# Refining a nanobody against a DsrE family protein

The nanobody studied here covers a surface built from β-strands and the neighbouring helices and loops of a DsrE family protein from a Nitrospirota bacterium. Hydrophobic and charged side chains lie close together across this patch.

Target sequence: MAAYLILISSAPDTKNFNRVFYTAGSLREDKNDVSLFFIQDGVRAAIDSDWPTKRELDKLINSGVKCYALDEDLRLRGFEKSILLSEIIPAGYNELVELMAAEGVSTLGAF

Starting nanobody (VHH): QVQLQESGGGLVQAGGSLRLSCAASGTILFGRNSGWYRQAPGKERELVAGITFDRKTNYADSVKGRFTISRDNAKNTVYLQMNSLKPEDTAVYYCAVEKSPYSSSPLELPYWGQGTQVTVSS

Computed backbone of the complex, before any changes:
């Protein structure tokens, strides 16, 4: 069992964003620990529940995938007062660095 | 190096209250489940209350309605509010935190604090 942290910078319902479900799903099928960290436009996943593939994200969360969103990118996009989805945890740069630096984790990008 | 420091224990009369604190070093609580356990003399260590990384809670039946677990990520601290204390709550109370933000292996032991004594007199 390995740990993967997947950085997601594209907005929900984009081609790159939706490819994350295949990658994360396959890693979970192999019993790996998977975390998703939304940055840049990806932080919209933390505030918008009305997009076609949200159900796929919910399946990942129910399988044990942890989800984070960068609070600086939420603030920069004017979402600092928005109500976040309860399953997504806001996190700062210090927390992102801790997650990336932990032993045994591989960080995946390009989503 | 992980360090967990419990405080807030002591001697209290039955019906009284105590608040236990577990201060963790650095950002060690982030992304991790944590909990409070207790061990009375001659007994096995038992879970009292757990709190997940996203603040979902669970309690032993013997303490439901009397104890409340909470966490403050900004202060990197887990709390146990203990109300309506009974002599059977007398034990050493231990804080536990998962070793990794990614691990959920049932075979991996958590980090443990040194323990704080709670004594409830009748």
């Amino acid at each position: 069992m390995a740990a993967y942290l997947i950085l997601i910078s594209s907005a929900p319902d984009t081609k790159n964003f939706n490819r994350v479900f295949y990658t994360a799903g396959s890693l979970r099928e192999d019993k790996n620990d998977v975390s998703l960290f939304f940055i840049q436009d990806g932080v919209r996943a933390a505030i918008d529940s009305d997009w076609p593939t949200k159900r796929e994200l919910d399946k990942l969360i129910n399988s044990g995938v942890k989800c984070y969103a960068l609070d600086e990118d939420l603030r920069l996009r004017g979402f600092e007062k928005s109500i976040l989805l309860s399953e997504i945890i806001p996190a700062g740069y210090n927390e992102l660095v801790e997650l990336m630096a932990a032993e045994g984790v591989s960080t995946l990008g390009a989503f | 190096q992980v360090q967990l420091q419990e405080s807030g224990g002591g001697l209290v009369q039955a019906g009284g209250s105590l608040r236990l604190s577990c201060a963790a070093s650095g950002t060690i609580l982030f992304g991790r489940n944590s909990g409070w356990y207790r061990q009375a003399p001659g007994k096995e260590r038992e879970l009292v209350a757990g709190i997940t990384f996203d603040r979902k809670t669970n309690y032993a039946d013997s303490v439901k309605g009397r104890f409340t677990i909470s966490r403050d990520n900004a202060k990197n601290t887990v709390y146990l509010q203990m109300n309506s204390l009974k002599p059977e709550d007398t034990a050493v109370y231990y804080c536990a935190v998962e070793k990794s933000p990614y691990s959920s292996s049932p075979l991996e032991l958590p980090y443990w604090g040194q323990g704080t004594q709670v004594t409830v007199s009748s």

All structures and changes in binding described here come from a computational model, not from experiments. Residues are numbered sequentially along each chain, without an antibody numbering scheme. Mutations are always in the nanobody, and each variant is compared with the parent sequence, the best design up to that point.

At the outset, Phe30 in CDR1 rests against the target's Tyr68, Ile89, Ala91, Glu95 and Leu99. Phe53 and Asp54 in CDR2 meet target Ile89, while CDR3 runs past target Asp33, Lys66 and Leu99.

## 1. Arg32Tyr, Phe53Asn and Asp54Leu

Predicted affinity falls sharply with this combination, and the model finds no reliable binding mode. In the parent, Arg32 forms a salt bridge with target Glu98, Phe53 lies against target Lys66 and Ile89, and Asp54 also touches Ile89. Removing both a positive charge and an aromatic ring could explain the loss, but the mutations cannot be judged separately.

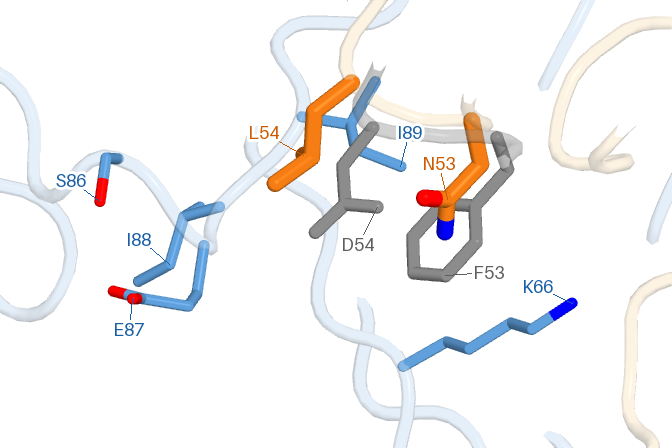
Phe53Asn and Asp54Leu near target Lys66, Glu87 and Ile89, with old side chains in gray, new ones in orange and target residues in blue. In every panel, a dashed line is a polar contact in that particular model; the text follows the consensus of the predictions, so the two can differ.

## 2. Phe30Ile

This CDR1 mutation is predicted to be beneficial. Isoleucine keeps the contacts with target Tyr68, Ile89, Ala91 and Glu95 and gives up Leu99. A smaller hydrophobic group may fit this arrangement more comfortably, though the contacts alone do not explain the gain. Ile30 joins the parent sequence.

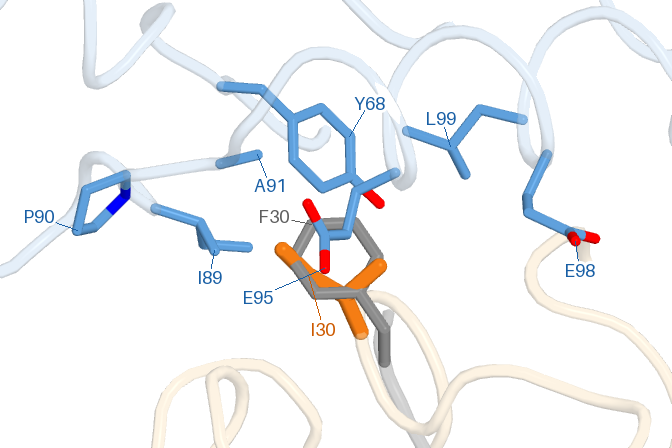
Phe30Ile beside target Tyr68, Ile89, Ala91, Glu95 and Leu99.

## 3. Phe53Tyr and Ser103Ile

Predicted affinity increases, and both mutations are carried forward. In CDR3, Ser103 hydrogen-bonds to target Asp33, whereas Ile103 lays its larger, nonpolar side chain against target Arg28, Asp33 and Gly64. Tyr53 keeps target Ile89 but leaves Lys66.

The nanobody also shifts. Its Glu98 gains a salt bridge to target Lys66, the Ser100 backbone bonds to that lysine, and the Pro101 backbone switches from Lys66 to target Tyr68, which Ile30 releases. The benefit may come from this whole rearrangement.

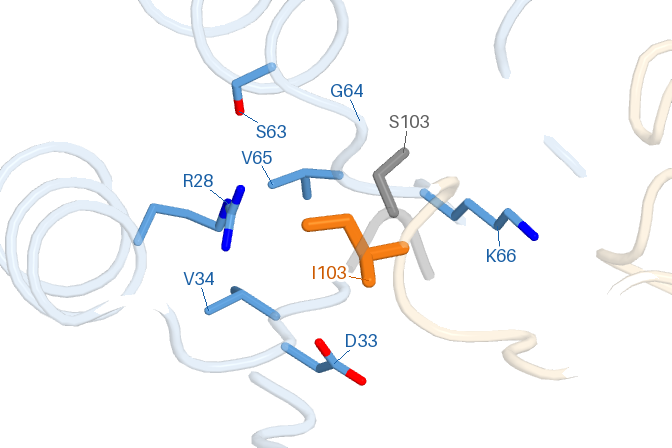
Ser103Ile near target Arg28, Asp33 and Gly64, with the old nanobody laid onto the new pose.

## 4. Arg55Gly and Ile103Ser

The pair is predicted to be deleterious and is dropped. Position 55 in CDR2 has no lasting target contact with either residue. Serine at 103 trades the isoleucine's packing for a backbone hydrogen bond to target Asp33, and the pose shifts, breaking the links from nanobody Glu98 and Ser100 to target Lys66. This suggests that Ile103 supports the newer pose, although Gly55 could also loosen its own loop.

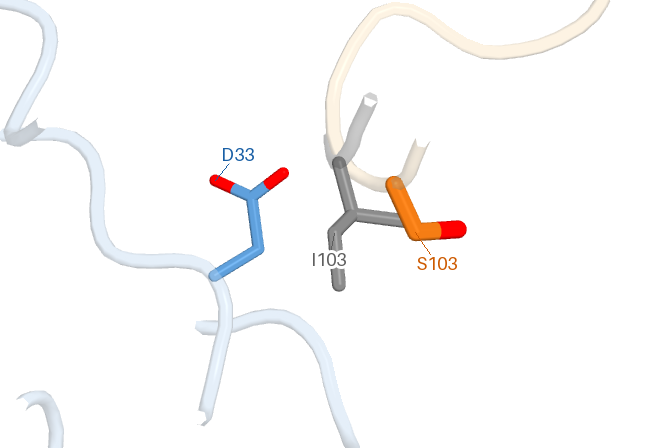
Ile103Ser beside target Asp33, with the old nanobody laid onto the new pose.

## 5. Ile30Phe, Gly31Asn and Asp54His

Together these raise predicted affinity and give the new parent sequence. Asn31 retains glycine's backbone bond to target Lys66 and adds a side chain that touches target Tyr68 and Ile89 and hydrogen-bonds to the tyrosine. The restored Phe30 contacts target Ile89 and Glu95, where isoleucine met Ile89 and Ala91.

Asp54 only grazes target Ser86 and Glu87, but His54 settles against both, and Tyr53 gains a hydrogen bond to the Glu87 backbone. Removing a negative charge near a glutamate plausibly helps, though no mutation is tested alone.

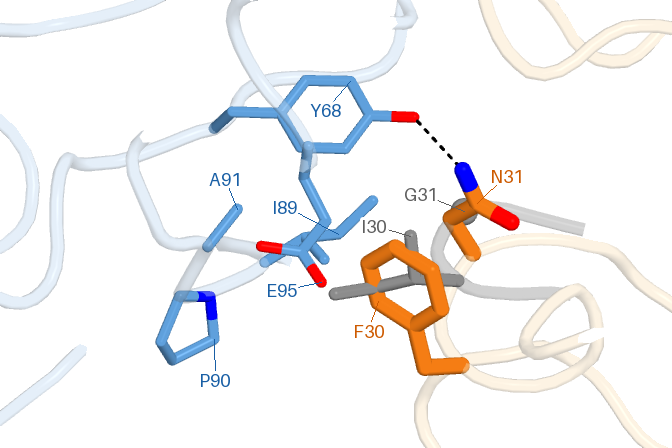
Ile30Phe and Gly31Asn near target Tyr68, Ile89, Ala91 and Glu95.

## 6. Pro101Tyr

Predicted affinity decreases steeply, so proline stays. Pro101 touches target Leu99 and bonds through its backbone to target Tyr68; the tyrosine variant cannot be placed with confidence. Proline's compact ring restricts the backbone and may hold CDR3 in a shape that suits this surface.

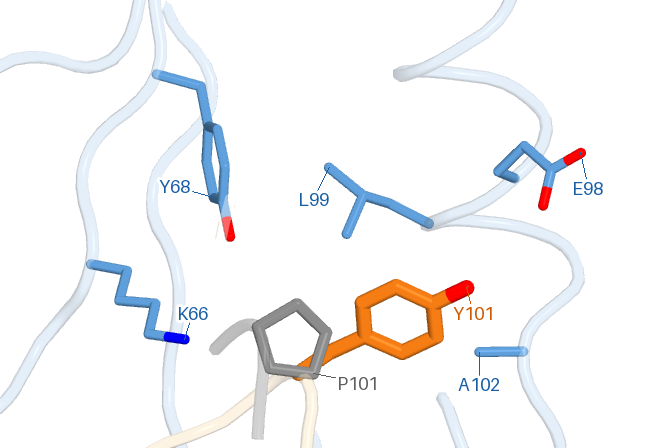
Pro101Tyr near target Lys66, Tyr68 and Leu99.

## 7. Phe30Ile

In this parent, the mutation is predicted to be strongly deleterious and is rejected. Phe30 lies against target Ile89 and Glu95, and with isoleucine no dependable complex emerges. The same substitution is favored in variant 2, before the pose shifts and Asn31 arrives next door. The best residue at a position appears to depend on its surroundings.

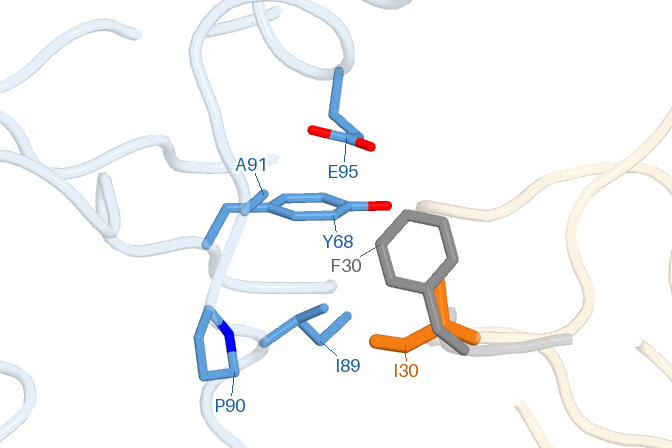
Phe30Ile near target Tyr68, Ile89 and Glu95, with the variant laid onto the earlier design's pose.

## 8. Tyr102Leu

Predicted affinity falls, and the parent is kept. Tyr102 in CDR3 nestles among target Ala3, Ser35, Leu99 and Val105 and hydrogen-bonds to the Leu99 backbone. Leucine preserves only the Ser35 contact and a backbone-to-backbone bond with target Lys66. It is probably too short for the site, and it has no hydroxyl to offer.

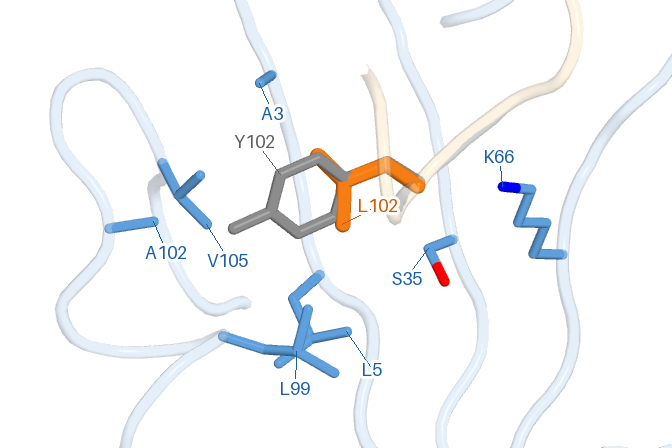
Tyr102Leu among target Ala3, Ser35, Leu99 and Val105.

## 9. Phe30Pro, Tyr53Phe and Pro101Ala

A large drop in predicted affinity rules out this variant, whose binding mode is uncertain. It removes the ring that meets target Ile89 and Glu95, the hydroxyl that presumably bonds to the target Glu87 backbone, and the proline beside target Leu99. With every CDR altered, the cause cannot be singled out.

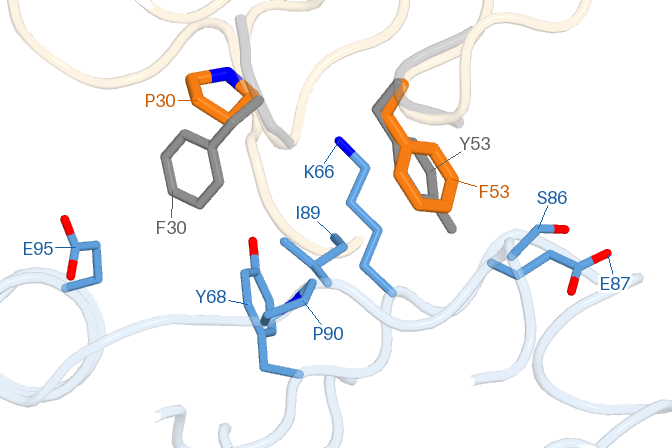
Tyr53Phe and Phe30Pro near target Glu87, Ile89 and Glu95, with the variant laid onto the earlier design's pose.

## 10. Tyr53Arg and Pro101Val

These mutations are predicted to be highly deleterious and are discarded. The model gives no trustworthy arrangement. Arginine would put a positive charge where Tyr53 lies against target Lys66, Glu87 and Ile89, possibly repelling the lysine. Valine is close to proline in size but lacks its backbone constraint.

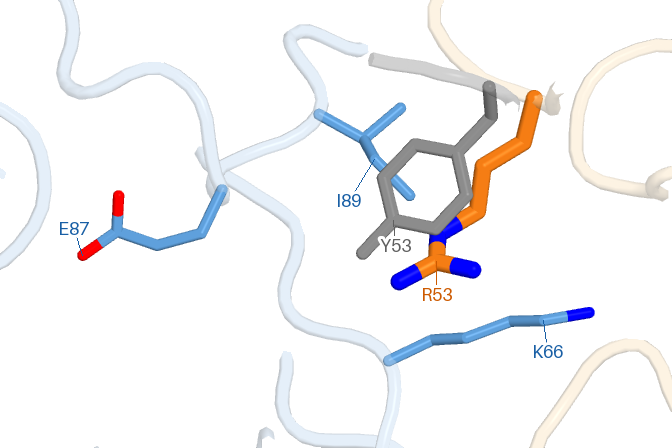
Tyr53Arg near target Lys66, Glu87 and Ile89.

## 11. Asn31Val

Predicted affinity falls a long way, so Asn31 remains. The variant has no convincing pose to inspect. Valine cannot reproduce a side-chain hydrogen bond to target Tyr68, and its branching close to the backbone may disturb the CDR1 bond to target Lys66.

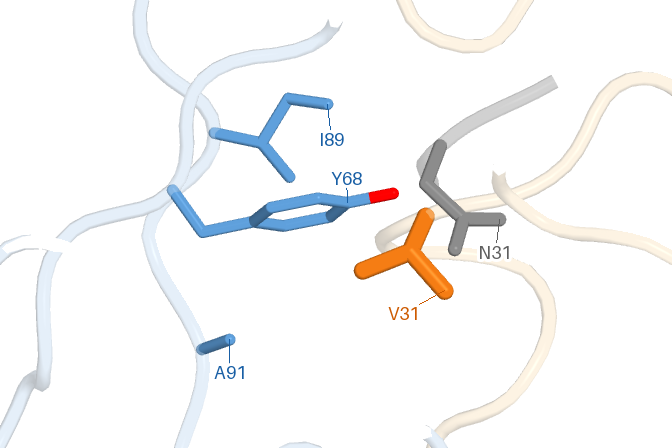
Asn31Val beside target Tyr68, Ile89 and Ala91.

## 12. Phe30Val, Tyr53Trp and Glu98Asp

Predicted affinity decreases greatly, and none of these is retained. The complex is unresolved, so explanations are tentative. Valine offers less surface to target Ile89 and Glu95, and tryptophan adds bulk beside target Glu87. At nanobody position 98 in CDR3, aspartate keeps the charge but may be too short to reach target Lys66.

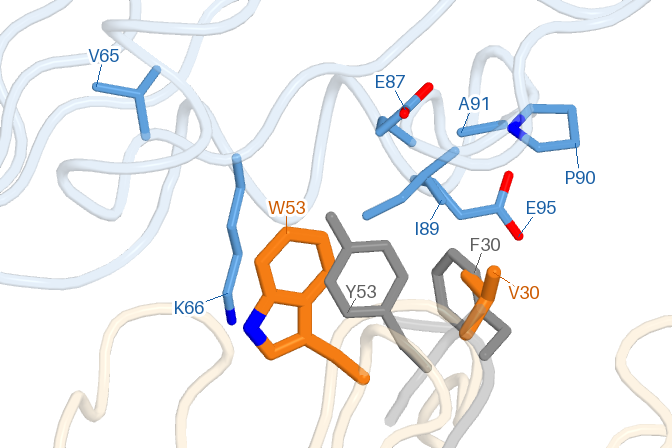
Tyr53Trp and Phe30Val near target Lys66, Glu87, Ile89 and Glu95.

## 13. Phe30Trp, Tyr53His and Ser104Tyr

This set is predicted to be strongly deleterious and is set aside. Trp30 adds contacts with target Tyr68 and Ala91, and Tyr104 touches target Gly64 and Lys66 while keeping serine's backbone bond to Gly64. However, His53 holds only target Ile89, losing Lys66 and Glu87. His54 also leaves Glu87, and Ile103 leaves target Val65. The added aromatic surface does not seem to make up for these losses.

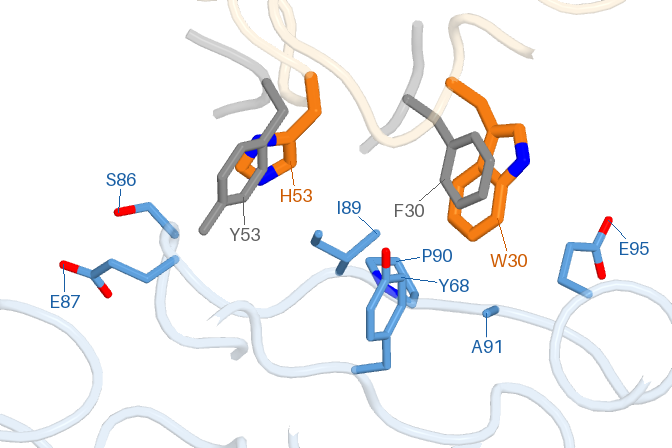
Phe30Trp and Tyr53His near target Tyr68, Glu87, Ile89 and Ala91.

## 14. Tyr102Trp

Predicted affinity falls sharply, leaving the parent unchanged. Tryptophan touches the same target residues as tyrosine in the Ala3 site and also reaches target Leu5 and Asp33. Yet the hydrogen bonds to the target Lys66 and Leu99 backbones disappear, and Tyr53 detaches from target Glu87. Read alongside Tyr102Leu, this suggests that the site needs both tyrosine's size and its hydroxyl.

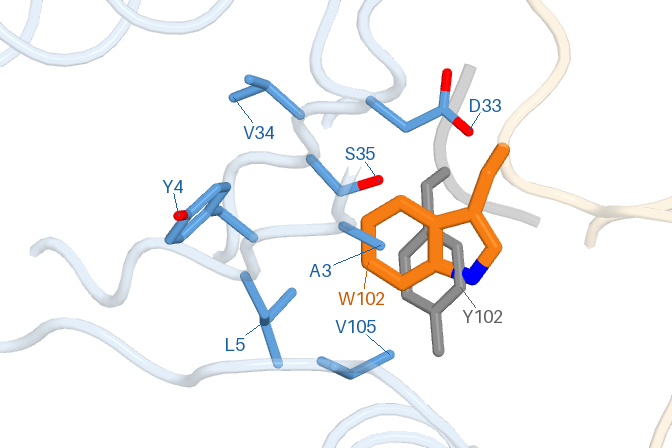
Tyr102Trp among target Ala3, Leu5, Asp33, Ser35 and Val105.

## 15. Ile28Thr, Ser105Arg and Glu108Asp

Predicted affinity rises, and all three enter the parent sequence. In CDR3, Ser105 has no steady partner, but Arg105 forms a salt bridge with target Asp33 and touches target Met1, at the price of approaching the positive target Arg28. Glu108 sits near the like charge of Asp33, a contact the shorter Asp108 avoids. Neither residue at CDR1 position 28 engages the target consistently. Better charge matching around Asp33 is a likely explanation, though individual contributions are unknown.

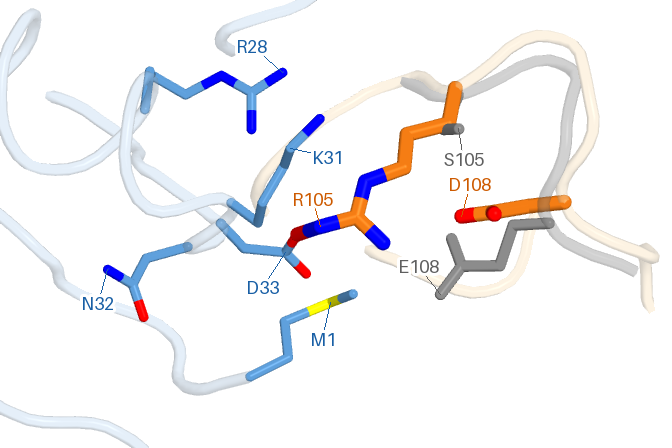
Ser105Arg and Glu108Asp near target Met1, Arg28 and Asp33.

## 16. Phe30Thr, Ile103Tyr and Arg105Tyr

The variant is predicted to be severely deleterious and goes no further. Its position on the target is unclear. Threonine removes the aromatic contact with target Ile89, Tyr103 may crowd the space by target Gly64 and Val65, and Tyr105 cannot form a salt bridge with target Asp33.

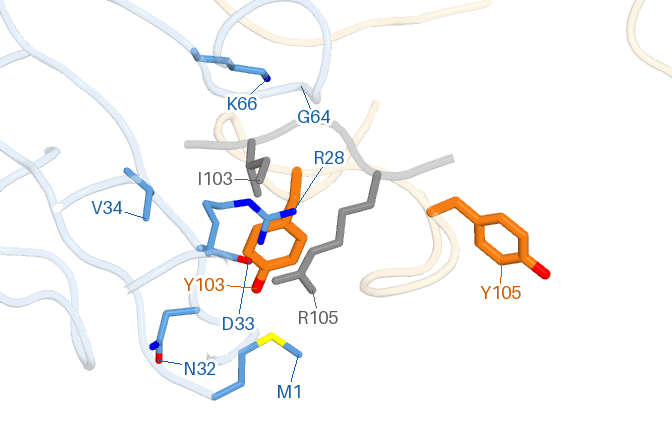
Ile103Tyr and Arg105Tyr near target Arg28, Asp33 and Gly64, with the variant laid onto the earlier design's pose.

## 17. Asn31Gly and Ile103Ser

Restoring these starting residues greatly decreases predicted affinity, so the parent stands. Gly31 keeps its backbone bond to target Lys66 but loses target Tyr68 and Ile89. Ser103 gives up the packing against target Arg28, Asp33, Gly64 and Val65, and its backbone bonds to Lys66 as Ser100 lets go. Phe30 swaps target Ile89 for Tyr68, Ala91 and Leu99, and Tyr53 loses contact with target Glu87. One or both of the larger side chains probably help position the loops.

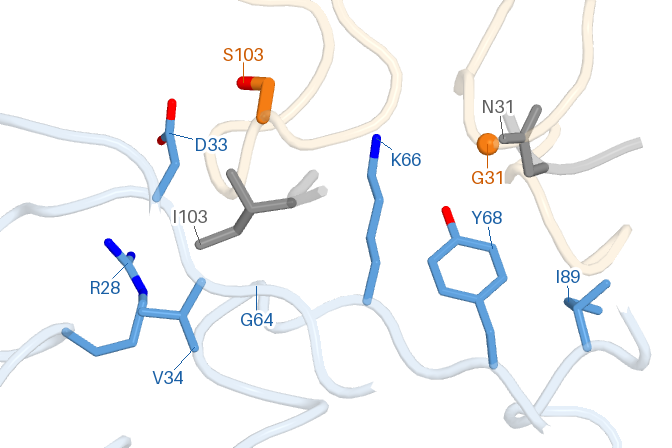
Ile103Ser and Asn31Gly near target Arg28, Asp33, Lys66, Tyr68 and Ile89.

## 18. Tyr53Asn, Glu98Trp and Arg105His

Predicted affinity falls steeply, and the mutations are not adopted. No credible pose is found. Asparagine lacks the ring that covers target Ile89, tryptophan removes the charge paired with target Lys66, and histidine, shorter and mostly neutral, is a poor substitute for arginine at target Asp33. Any of these might be responsible.

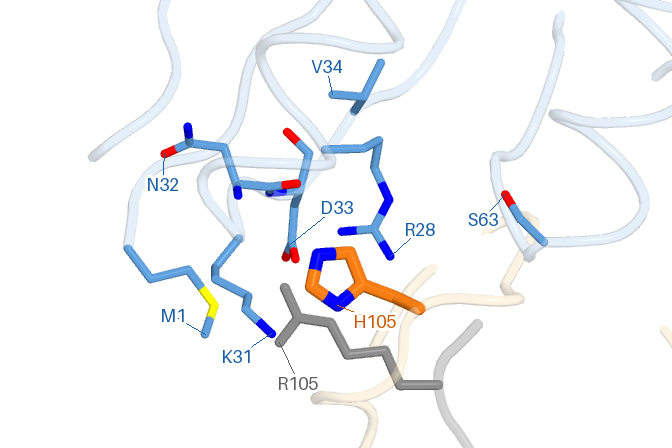
Arg105His near target Met1, Arg28 and Asp33, with the variant laid onto the earlier design's pose.

## The resulting design

The best design is variant 15, with a confidently modelled interface and a predicted affinity far above that of the starting nanobody. It carries Ile28Thr, Gly31Asn, Phe53Tyr, Asp54His, Ser103Ile, Ser105Arg and Glu108Asp.

Final sequence: QVQLQESGGGLVQAGGSLRLSCAASGTTLFNRNSGWYRQAPGKERELVAGITYHRKTNYADSVKGRFTISRDNAKNTVYLQMNSLKPEDTAVYYCAVEKSPYISRPLDLPYWGQGTQVTVSS

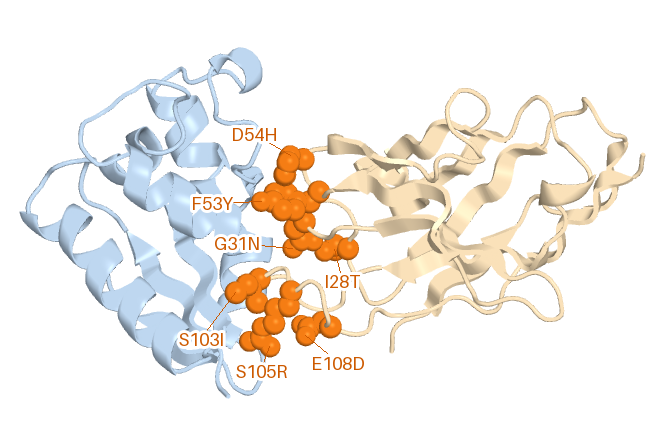
The whole final complex, with the target in pale blue, the nanobody in pale orange and side chains that differ from the start as orange spheres.

## What this target wants from a binder

The predictions favor a CDR3 that forms backbone hydrogen bonds with target Gly64, Lys66 and Tyr68, with proline at 101 and tyrosine at 102 filling the site around target Ala3, Leu99 and Val105. In CDR1, they favor Phe30 against target Ile89 and the small, polar Asn31 bonded to target Tyr68. Single mutations support these four choices, although the preference at 30 depends on context.

The remaining preferences come from combined mutations and are less certain. They are Tyr53 and His54 beside target Glu87, a branched hydrophobic Ile103 beside target Gly64, and complementary charges, with nanobody Glu98 facing target Lys66 and Arg105 facing target Asp33.

In this pose, the predictions argue against replacing Pro101, shrinking or enlarging Tyr102, and putting a β-branched residue at 30 or 31. Acidic side chains close to target Asp33 or Glu87 also seem best avoided, as does added bulk that comes at the cost of existing hydrogen bonds.